# An antibody Fv against a Thiobacillus nucleotidyltransferase family protein

The target, a nucleotidyltransferase family protein from Thiobacillus sp.: MTPGPIVGILLAAGSGSRFGSDKLLHPLADGTPMGLAAARRLRPACDRVLAVVRPGSAVLAEQLAAAGFELVVSAAALQGMGHSLAAGVRAAPDAAGWLIALADMPFIAPASYGRVAAALREGGSIVVPEYRGRRGHPVGFARQWGEPLSALAGDEGARRIVTAFPGAVVRCDVDDPGIVRDVDRAADLMDRPPGTTPAPYP

The starting Fv, numbered sequentially along each chain: VH: EVQLVESGGGLVQPGGSLRLSCAASGFTIRNYAIHWVRQAPGKGLEWVASIAAFLNVWYYADSVKGRFTISADTSKNTAYLQMNSLRAEDTAVYYCARFEYNEKNWPIPGASYWGQGTLVTVSS VL: DIQMTQSPSSLSASVGDRVTITCRASQSIYNNLAWYQQKPGKAPKLLIYSASNRASGVPSRFSGSRSGTDFTLTISSLQPEDFATYYCQQSGSFKATFGQGTKVEIK

In silico complex, binder last:
């Protein structure tokens, strides 16, 4: 294992336009705001967690800071997920690897984050979790990917790197539907039919 | 069907130059890394260079760094290896290669697509 | 850089023999390892990816395994078409590093 920390990068700069309110502030069934819930589930797998927020997210930033999370405030994150991810990686350039997590995926089990982190610590290069044949989140990147990650721009996150370098990809089978379950609308927090569309890769 | 076809090999004197081409069909090279791998006569495989044009990144083996330049022309769906200051030890069959995705669009972390190779001979 | 040390450099075997080839990585690479078969005058052919998964169309007599940084390719019952040179390759970095190769010859 390359020396250095495994750093969680929580992408929390999204607007949640289809949700009808500030999505990441909306409470889950146990009362925990969505973004904070995702952050807390990520934390045990990582030596350090950075949450990337946009400049206008004062309430979210306060919640995360009060819970002890480091913040990266990035105006560039408004330009898309690629810029948001790049900002996070540039803030932790000495990491041995990064776990890239989405703040609107609050149902990923802590053990699933742990499986991805463990594969990175065992020398995995790009670690992609899978649930019943579907790719999910978080995605892990070893240190050698820092430069390409720091160069990301626009709306396409890490997917282009995974597509360009399939030889580096490690599949990580997990029995956790949470890795393919994002929240786009308030109804997604309640009972809903099987077959909810995951956040796909190519 | 995915295919890679190398061309541009031949006989060249030490110190000379050649440009190899890797013409791709059945996929868009913009979205994939393309790798050059060479094999000297009677020897093993040696990675030479890689390009991921979408990411604007290039990597070279130490043995060719400063002498070889990898590039891509996405409008022609072709990768190139410009070889300058050629030496006798550069004599090899040069392959280009790409990794594959399976039928469920999962990456296969092994190079499934190889060209036929093009021979470069560096000799006085 | 990650070095791949492959052994043996050659071996002689008869049809029906069990053949084992090993490859050691200089550092932890998890399962980012592939095995290739190459016959004279041909491009390499992918046999095994992710240390243990057979590529499409590869016969079940070929298998791969991992123990830490040690990787093994096994041919359970050698066939006439299996006389070839075999290479391991670490696939987890931009610099795709190959082992030196193992030539499997007819006894």

Every structure and outcome described here was predicted by computation, not measured.

## Candidate 1

Glutamate was put in place of heavy-chain Trp106, in CDR-H3. The starting design could not be placed reliably on the target, so the tryptophan's contacts were unknown.

The substitution was expected to help greatly, and this candidate became the template. Glu106 made no lasting contact with the target, so the benefit was probably indirect, perhaps a change in the loop's preferred shape.

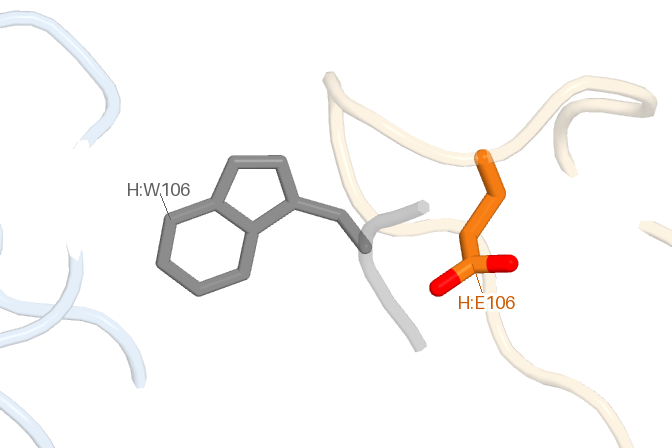
Heavy-chain glutamate (orange) in place of Trp106 (gray, overlaid on the new pose), with no target residue near enough to draw; target residues are blue in the other close-ups. Throughout, dashed lines are the polar contacts of just the one model drawn; a bond that most other predictions lack is treated as absent in the text.

## Candidate 2

Light-chain CDR-L1 received aspartate in place of Ser28, valine in place of Ile29 and leucine in place of Tyr30. Ser28 had hydrogen-bonded to the backbone of target Glu122, and Ile29 had grazed Glu122 and Gly123. Tyr30 had shared a backbone hydrogen bond with Glu122 and rested against target residues 122–124 and Val170.

Together these were expected to hurt badly, and no dependable pose remained. Aspartate lacks serine's hydroxyl donor and may have been repelled by Glu122, although blame could not be assigned to one substitution.

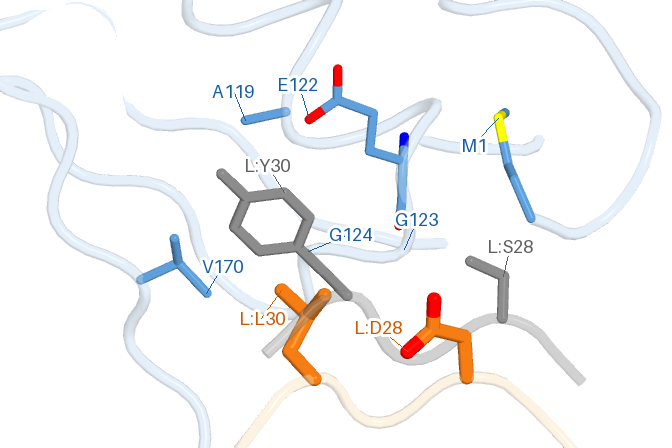
Light-chain leucine in place of Tyr30 and aspartate in place of Ser28, near target Glu122, Gly123, Gly124 and Val170.

## Candidate 3

This candidate had arginine in place of heavy-chain Phe54, isoleucine in place of heavy-chain Tyr101 and arginine in place of light-chain Tyr30. Phe54 had lain against target Arg160 and Ala164, Tyr101 against Gly167, and Tyr30 along residues 122–124.

The combination was expected to hurt severely, leaving the binding arrangement uncertain. Three aromatic contacts had been given up at once, and a positive charge beside target Arg160 may have added repulsion.

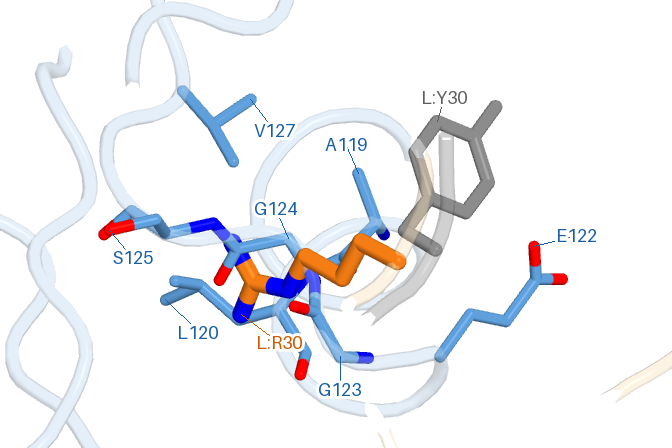
Light-chain arginine in place of Tyr30, overlaid on the template's pose near target Glu122, Gly123 and Gly124.

## Candidate 4

The heavy chain took phenylalanine in place of Ala33 and glutamate in place of Phe54. Ala33, in CDR-H1, had touched target Phe165 and formed a backbone hydrogen bond with Ala164. Phe54, in CDR-H2, had covered Arg160 and Ala164.

This pair was expected to hurt considerably and gave no reliable pose. A ring at position 33 may have crowded a close backbone approach. Glutamate could in principle pair with Arg160, but offered less nonpolar surface than phenylalanine.

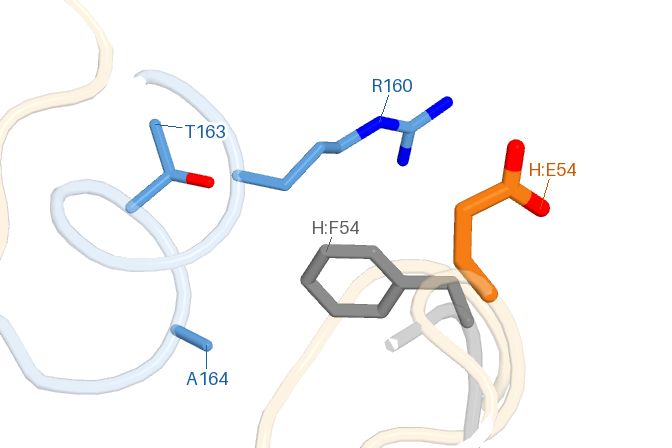
Heavy-chain glutamate in place of Phe54, overlaid on the template's pose beside target Arg160, Thr163 and Ala164.

## Candidate 5

The light chain carried glutamine in place of Ser28, the partner of target Glu122's backbone, and asparagine in place of Phe94. This CDR-L3 ring had nestled against target Trp145 and Phe165.

The changes were expected to hurt greatly, and the Fv no longer docked convincingly. A polar amide probably suited the aromatic patch poorly, while glutamine may have been too long to reproduce serine's bond.

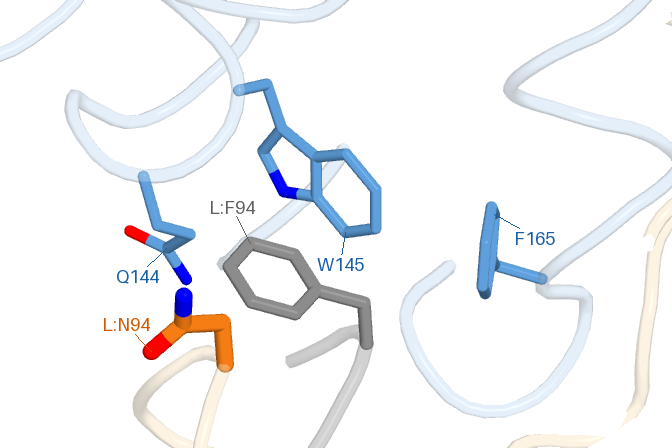
Light-chain asparagine in place of Phe94, overlaid on the template's pose near target Gln144, Trp145 and Phe165.

## Candidate 6

Tryptophan stood in place of heavy-chain Tyr59, arginine in place of light-chain Tyr30 and asparagine in place of light-chain Ser91. Tyr59 had only brushed target Pro148, while Tyr30 had lined residues 122–124. Ser91 had fitted against target Gly167, hydrogen-bonding to its backbone, and had shared a backbone bond with Ala168.

The set was expected to hurt badly, with no trustworthy pose. Serine's snug site may have lacked room for asparagine, though both candidates with light-chain Arg30 had now fared poorly.

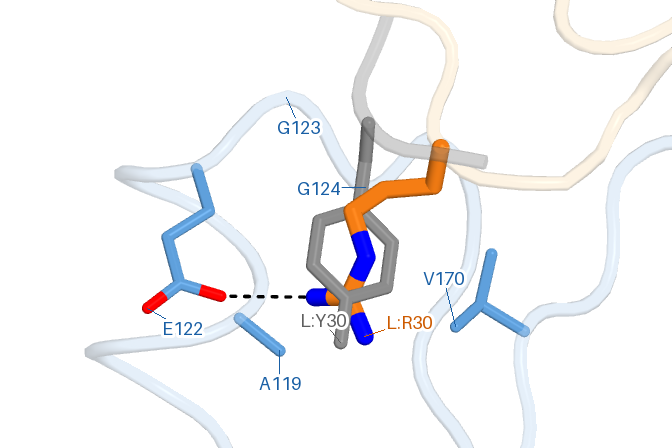
Light-chain arginine in place of Tyr30, near target Glu122, Gly123, Gly124 and Val170.

## Candidate 7

The substitutions were tryptophan in place of heavy-chain Ala33, serine in place of light-chain Asn32 and asparagine in place of light-chain Gly92. Ala33 had met target Ala164 and Phe165. Asn32 had hydrogen-bonded to the backbones of target Ser125, Gly167 and Ala168, and Gly92's backbone to Ser125 and Gln144.

They were expected to hurt. Trp33 touched Ala164 and Phe165 but lost the backbone bond, and Ser32 merely skimmed Gly167 and Val170. Asn92 kept the Ser125 bond and exchanged Gln144 for Gly123. Heavy-chain Ala52 also left Phe165. A thinner hydrogen-bond network was the likely cost.

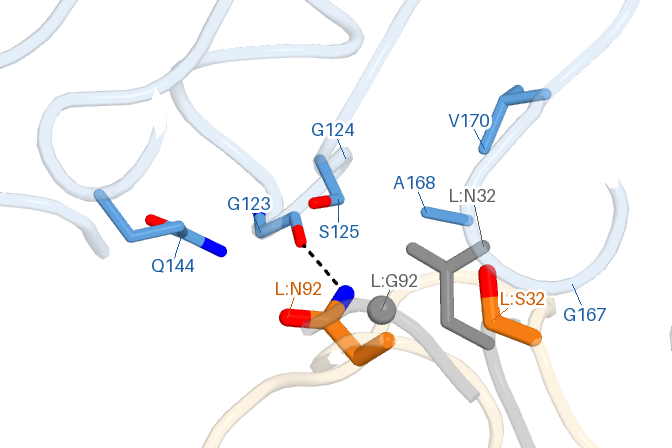
Light-chain asparagine in place of Gly92 and serine in place of Asn32, near target Gly123, Ser125, Gln144, Gly167 and Ala168.

## Candidate 8

Aspartate went in place of heavy-chain Leu55, which had leaned on target Ile161, and phenylalanine in place of light-chain Ser28, the hydrogen-bond partner of target Glu122.

The pair was expected to hurt heavily, and its placement on the target became unclear. Either mismatch could have contributed: a charge facing a hydrocarbon side chain, or a ring unable to donate serine's hydrogen bond.

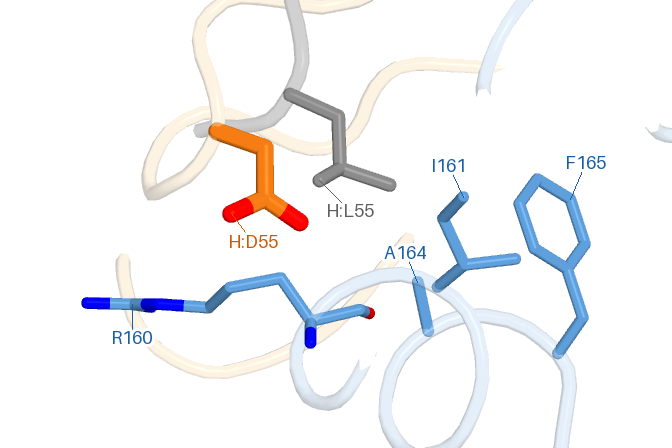
Heavy-chain aspartate in place of Leu55, overlaid on the template's pose near target Arg160, Ile161, Ala164 and Phe165.

## Candidate 9

The sole substitution was methionine in place of light-chain Ser28, whose hydroxyl had bonded to the backbone of target Glu122.

It was expected to hurt. Met28 made only glancing contact with Glu122 and Gly123. Light-chain Tyr30 traded its backbone bond with Glu122 for side-chain bonds to target Ala119 and Glu122, and light-chain Asn32 lost its bond to Ser125. This isolated change suggested that a short hydroxyl anchored the loop, consistent with the other replacements at position 28.

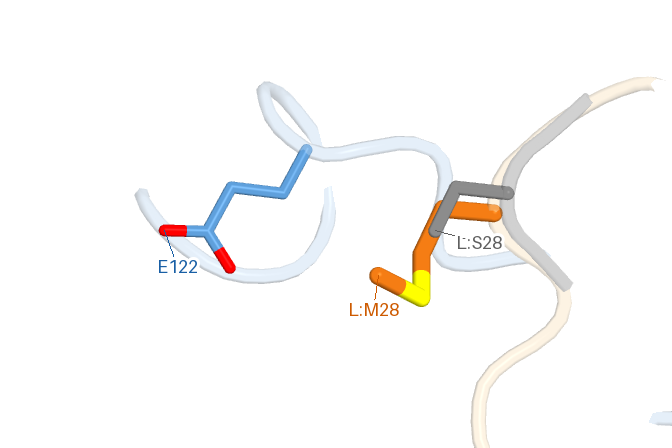
Light-chain methionine in place of Ser28, with the template overlaid on the new pose beside target Glu122.

## Candidate 10

Light-chain CDR-L3 received serine in place of Gly92 and proline in place of Phe94. Gly92's backbone had bonded to target Ser125 and Gln144, and Phe94 had contacted Trp145 and Phe165.

The pair was expected to help substantially and became the template. Both new residues kept their predecessors' contacts. Heavy-chain Asn31 gained a hydrogen bond to target Arg160, although light-chain Tyr30 and Asn32 lost bonds to Glu122 and Ser125, respectively. Removing a flexible glycine and adding proline may have stiffened the loop in a suitable shape, but the two contributions could not be separated.

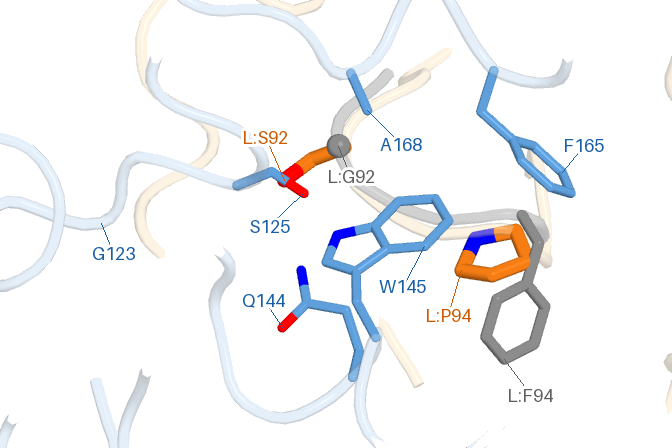
Light-chain serine in place of Gly92 and proline in place of Phe94, near target Ser125, Gln144, Trp145 and Phe165.

## Candidate 11

Histidine was introduced in place of light-chain Ile29, which had scarcely reached target Gly123.

This alone was expected to hurt greatly. His29 touched Gly123 just as lightly, and light-chain Asn32 even gained a bond to target Ala168, so the contacts did not explain the result. This position commonly points inward to support CDR-L1, a role that a polar ring may have filled poorly.

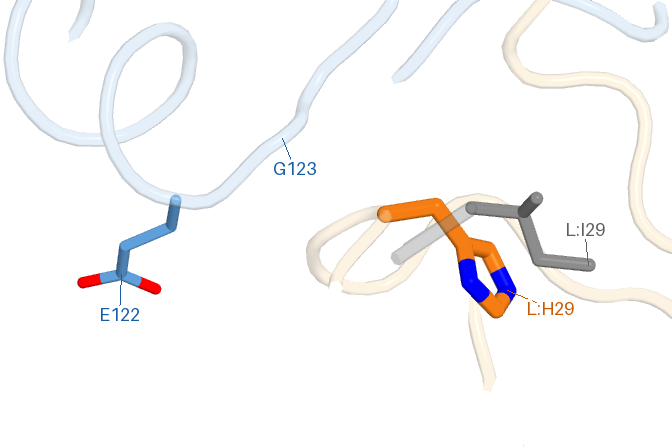
Light-chain histidine in place of Ile29, near target Glu122 and Gly123.

## Candidate 12

Leucine was placed instead of heavy-chain Tyr32, tryptophan in place of heavy-chain Asn102 and leucine in place of light-chain Pro94. Tyr32 had rested on target Thr163, Asn102 had grazed Pro166 and Arg171, and Pro94 had met Trp145 and Phe165.

On balance, the three were expected to hurt. Trp102 spread across target Arg135, Val162, Val169 and Arg171. However, Leu32 made only faint contact, Leu94 lost Trp145, and heavy-chain Tyr101 left Gly167. The added surface apparently did not repay these losses.

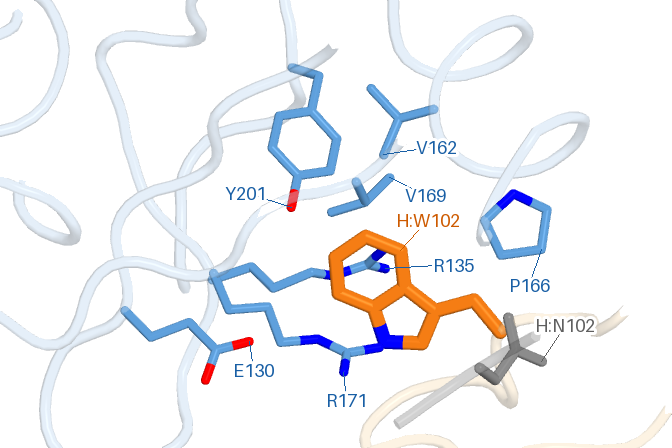
Heavy-chain tryptophan in place of Asn102, among target Arg135, Val162, Pro166, Val169 and Arg171.

## Candidate 13

This candidate had asparagine in place of heavy-chain Tyr59, arginine in place of light-chain Gln27 and phenylalanine in place of light-chain Pro94. Tyr59 had skirted target Glu147, Pro148 and Phe165, Gln27 had lacked a steady partner, and Pro94 had lain against Trp145 and Phe165.

These were expected to hurt severely. The pose shifted, and neither Asn59 nor Arg27 engaged the target. The restored Phe94 reached Trp145, Pro148 and Phe165, while heavy-chain Tyr101 moved from Gly167 to Thr163. The result fitted a role for proline in shaping the loop, without isolating it.

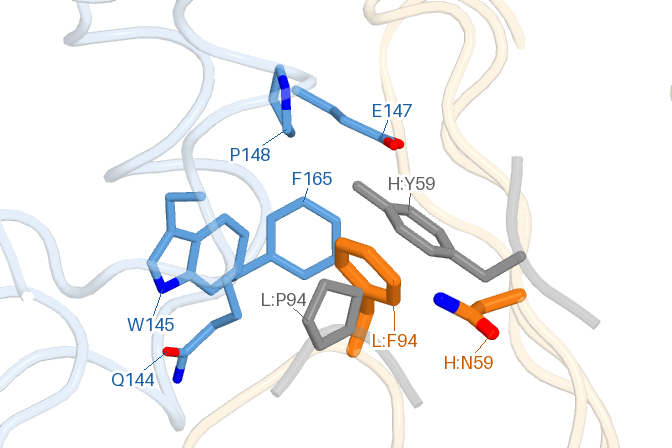
Light-chain phenylalanine in place of Pro94 and heavy-chain asparagine in place of Tyr59, near target Trp145, Glu147, Pro148 and Phe165.

## Candidate 14

The heavy chain carried leucine in place of Ala52, which had touched target Phe165, and aspartate in place of Glu103, which had lain against target Arg171 and bonded to it through its backbone.

The pair was expected to make little difference, and the template was retained. Leu52 contacted Ala164 instead, and Asp103 formed a salt bridge with target Arg135. One set of contacts seemed to have been traded for an equivalent one.

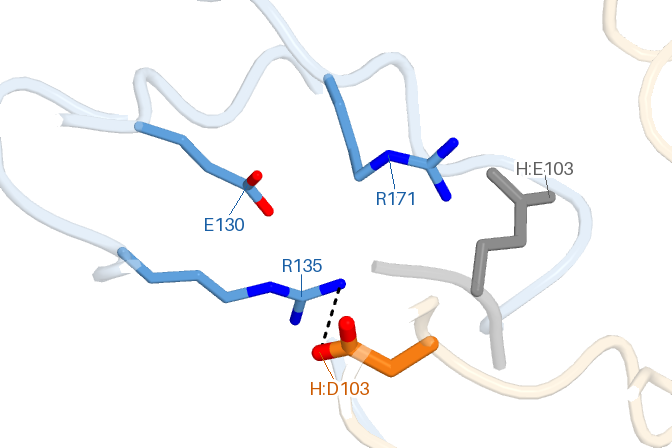
Heavy-chain aspartate in place of Glu103, near target Glu130, Arg135 and Arg171.

## Candidate 15

Aspartate went in place of heavy-chain Asn31, isoleucine in place of light-chain Tyr30 and aspartate in place of light-chain Ser93. Asn31 had hydrogen-bonded to target Arg160, Tyr30 had covered residues 122–124 and Val170, and Ser93 had made no persistent contact.

The combination was expected to help and became the template. Asp31 formed a salt bridge with Arg160, Ile30 kept all of tyrosine's partners except Gly124, and Asp93 brushed target Gln144. The charge pair was a plausible but untested source of the gain. Isoleucine's acceptance suggested that position 30 needed no ring, and that leucine's poor showing could have come from its companion substitutions.

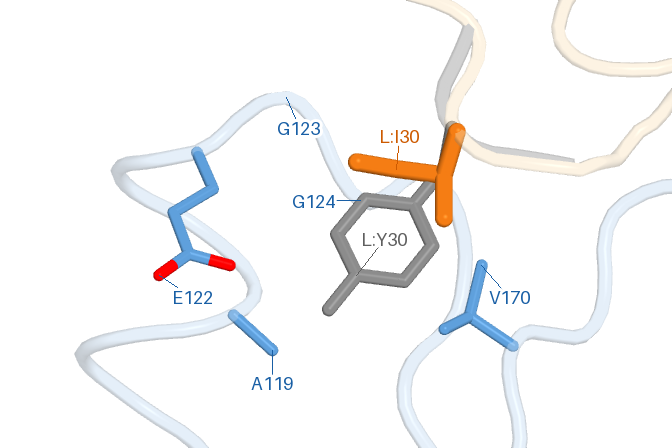
Light-chain isoleucine in place of Tyr30, near target Glu122, Gly123, Gly124 and Val170.

## What the predictions favored

Candidate 15 was the best overall, with a confidently modelled interface and far better predicted binding than the start. It carried heavy-chain Asp31 and Glu106, and light-chain Ile30, Ser92, Asp93 and Pro94.

The final sequence: VH: EVQLVESGGGLVQPGGSLRLSCAASGFTIRDYAIHWVRQAPGKGLEWVASIAAFLNVWYYADSVKGRFTISADTSKNTAYLQMNSLRAEDTAVYYCARFEYNEKNEPIPGASYWGQGTLVTVSS VL: DIQMTQSPSSLSASVGDRVTITCRASQSIINNLAWYQQKPGKAPKLLIYSASNRASGVPSRFSGSRSGTDFTLTISSLQPEDFATYYCQQSSDPKATFGQGTKVEIK

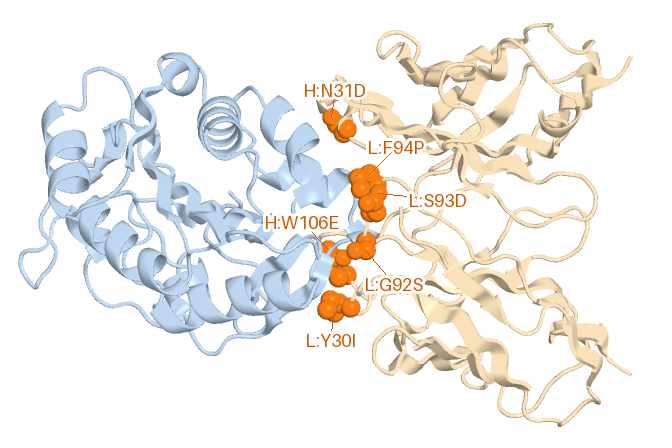
The final complex, with the target pale blue, the Fv pale orange and side chains that differ from the start as orange spheres.

Along the target's exposed backbone, the predictions favored short polar side chains: light-chain Ser28 at Glu122, and Asn32 and Ser91 along residues 167–169. Light-chain Ser92 added backbone bonds to target Ser125 and Gln144.

Nonpolar groups were preferred elsewhere. Light-chain Pro94 met target Trp145 and Phe165, and Ile30 met Val170. On the heavy chain, small Ala33 fitted against target Ala164 and Phe165, Phe54 covered Arg160 and Ala164, Leu55 and Val57 met Pro148, and Tyr101 lay on Gly167. An acid at heavy-chain 31 complemented Arg160, and glutamate was preferred to tryptophan at heavy-chain 106 despite having no steady contact.

The clearest things to avoid were methionine at light-chain 28 and histidine at light-chain 29, each tested alone. Evidence from combined substitutions also argued against bulk at heavy-chain 33, charge at heavy-chain 54 or 55, arginine at light-chain 30, and disturbing the hydrogen bonds of light-chain Asn32 and Ser91.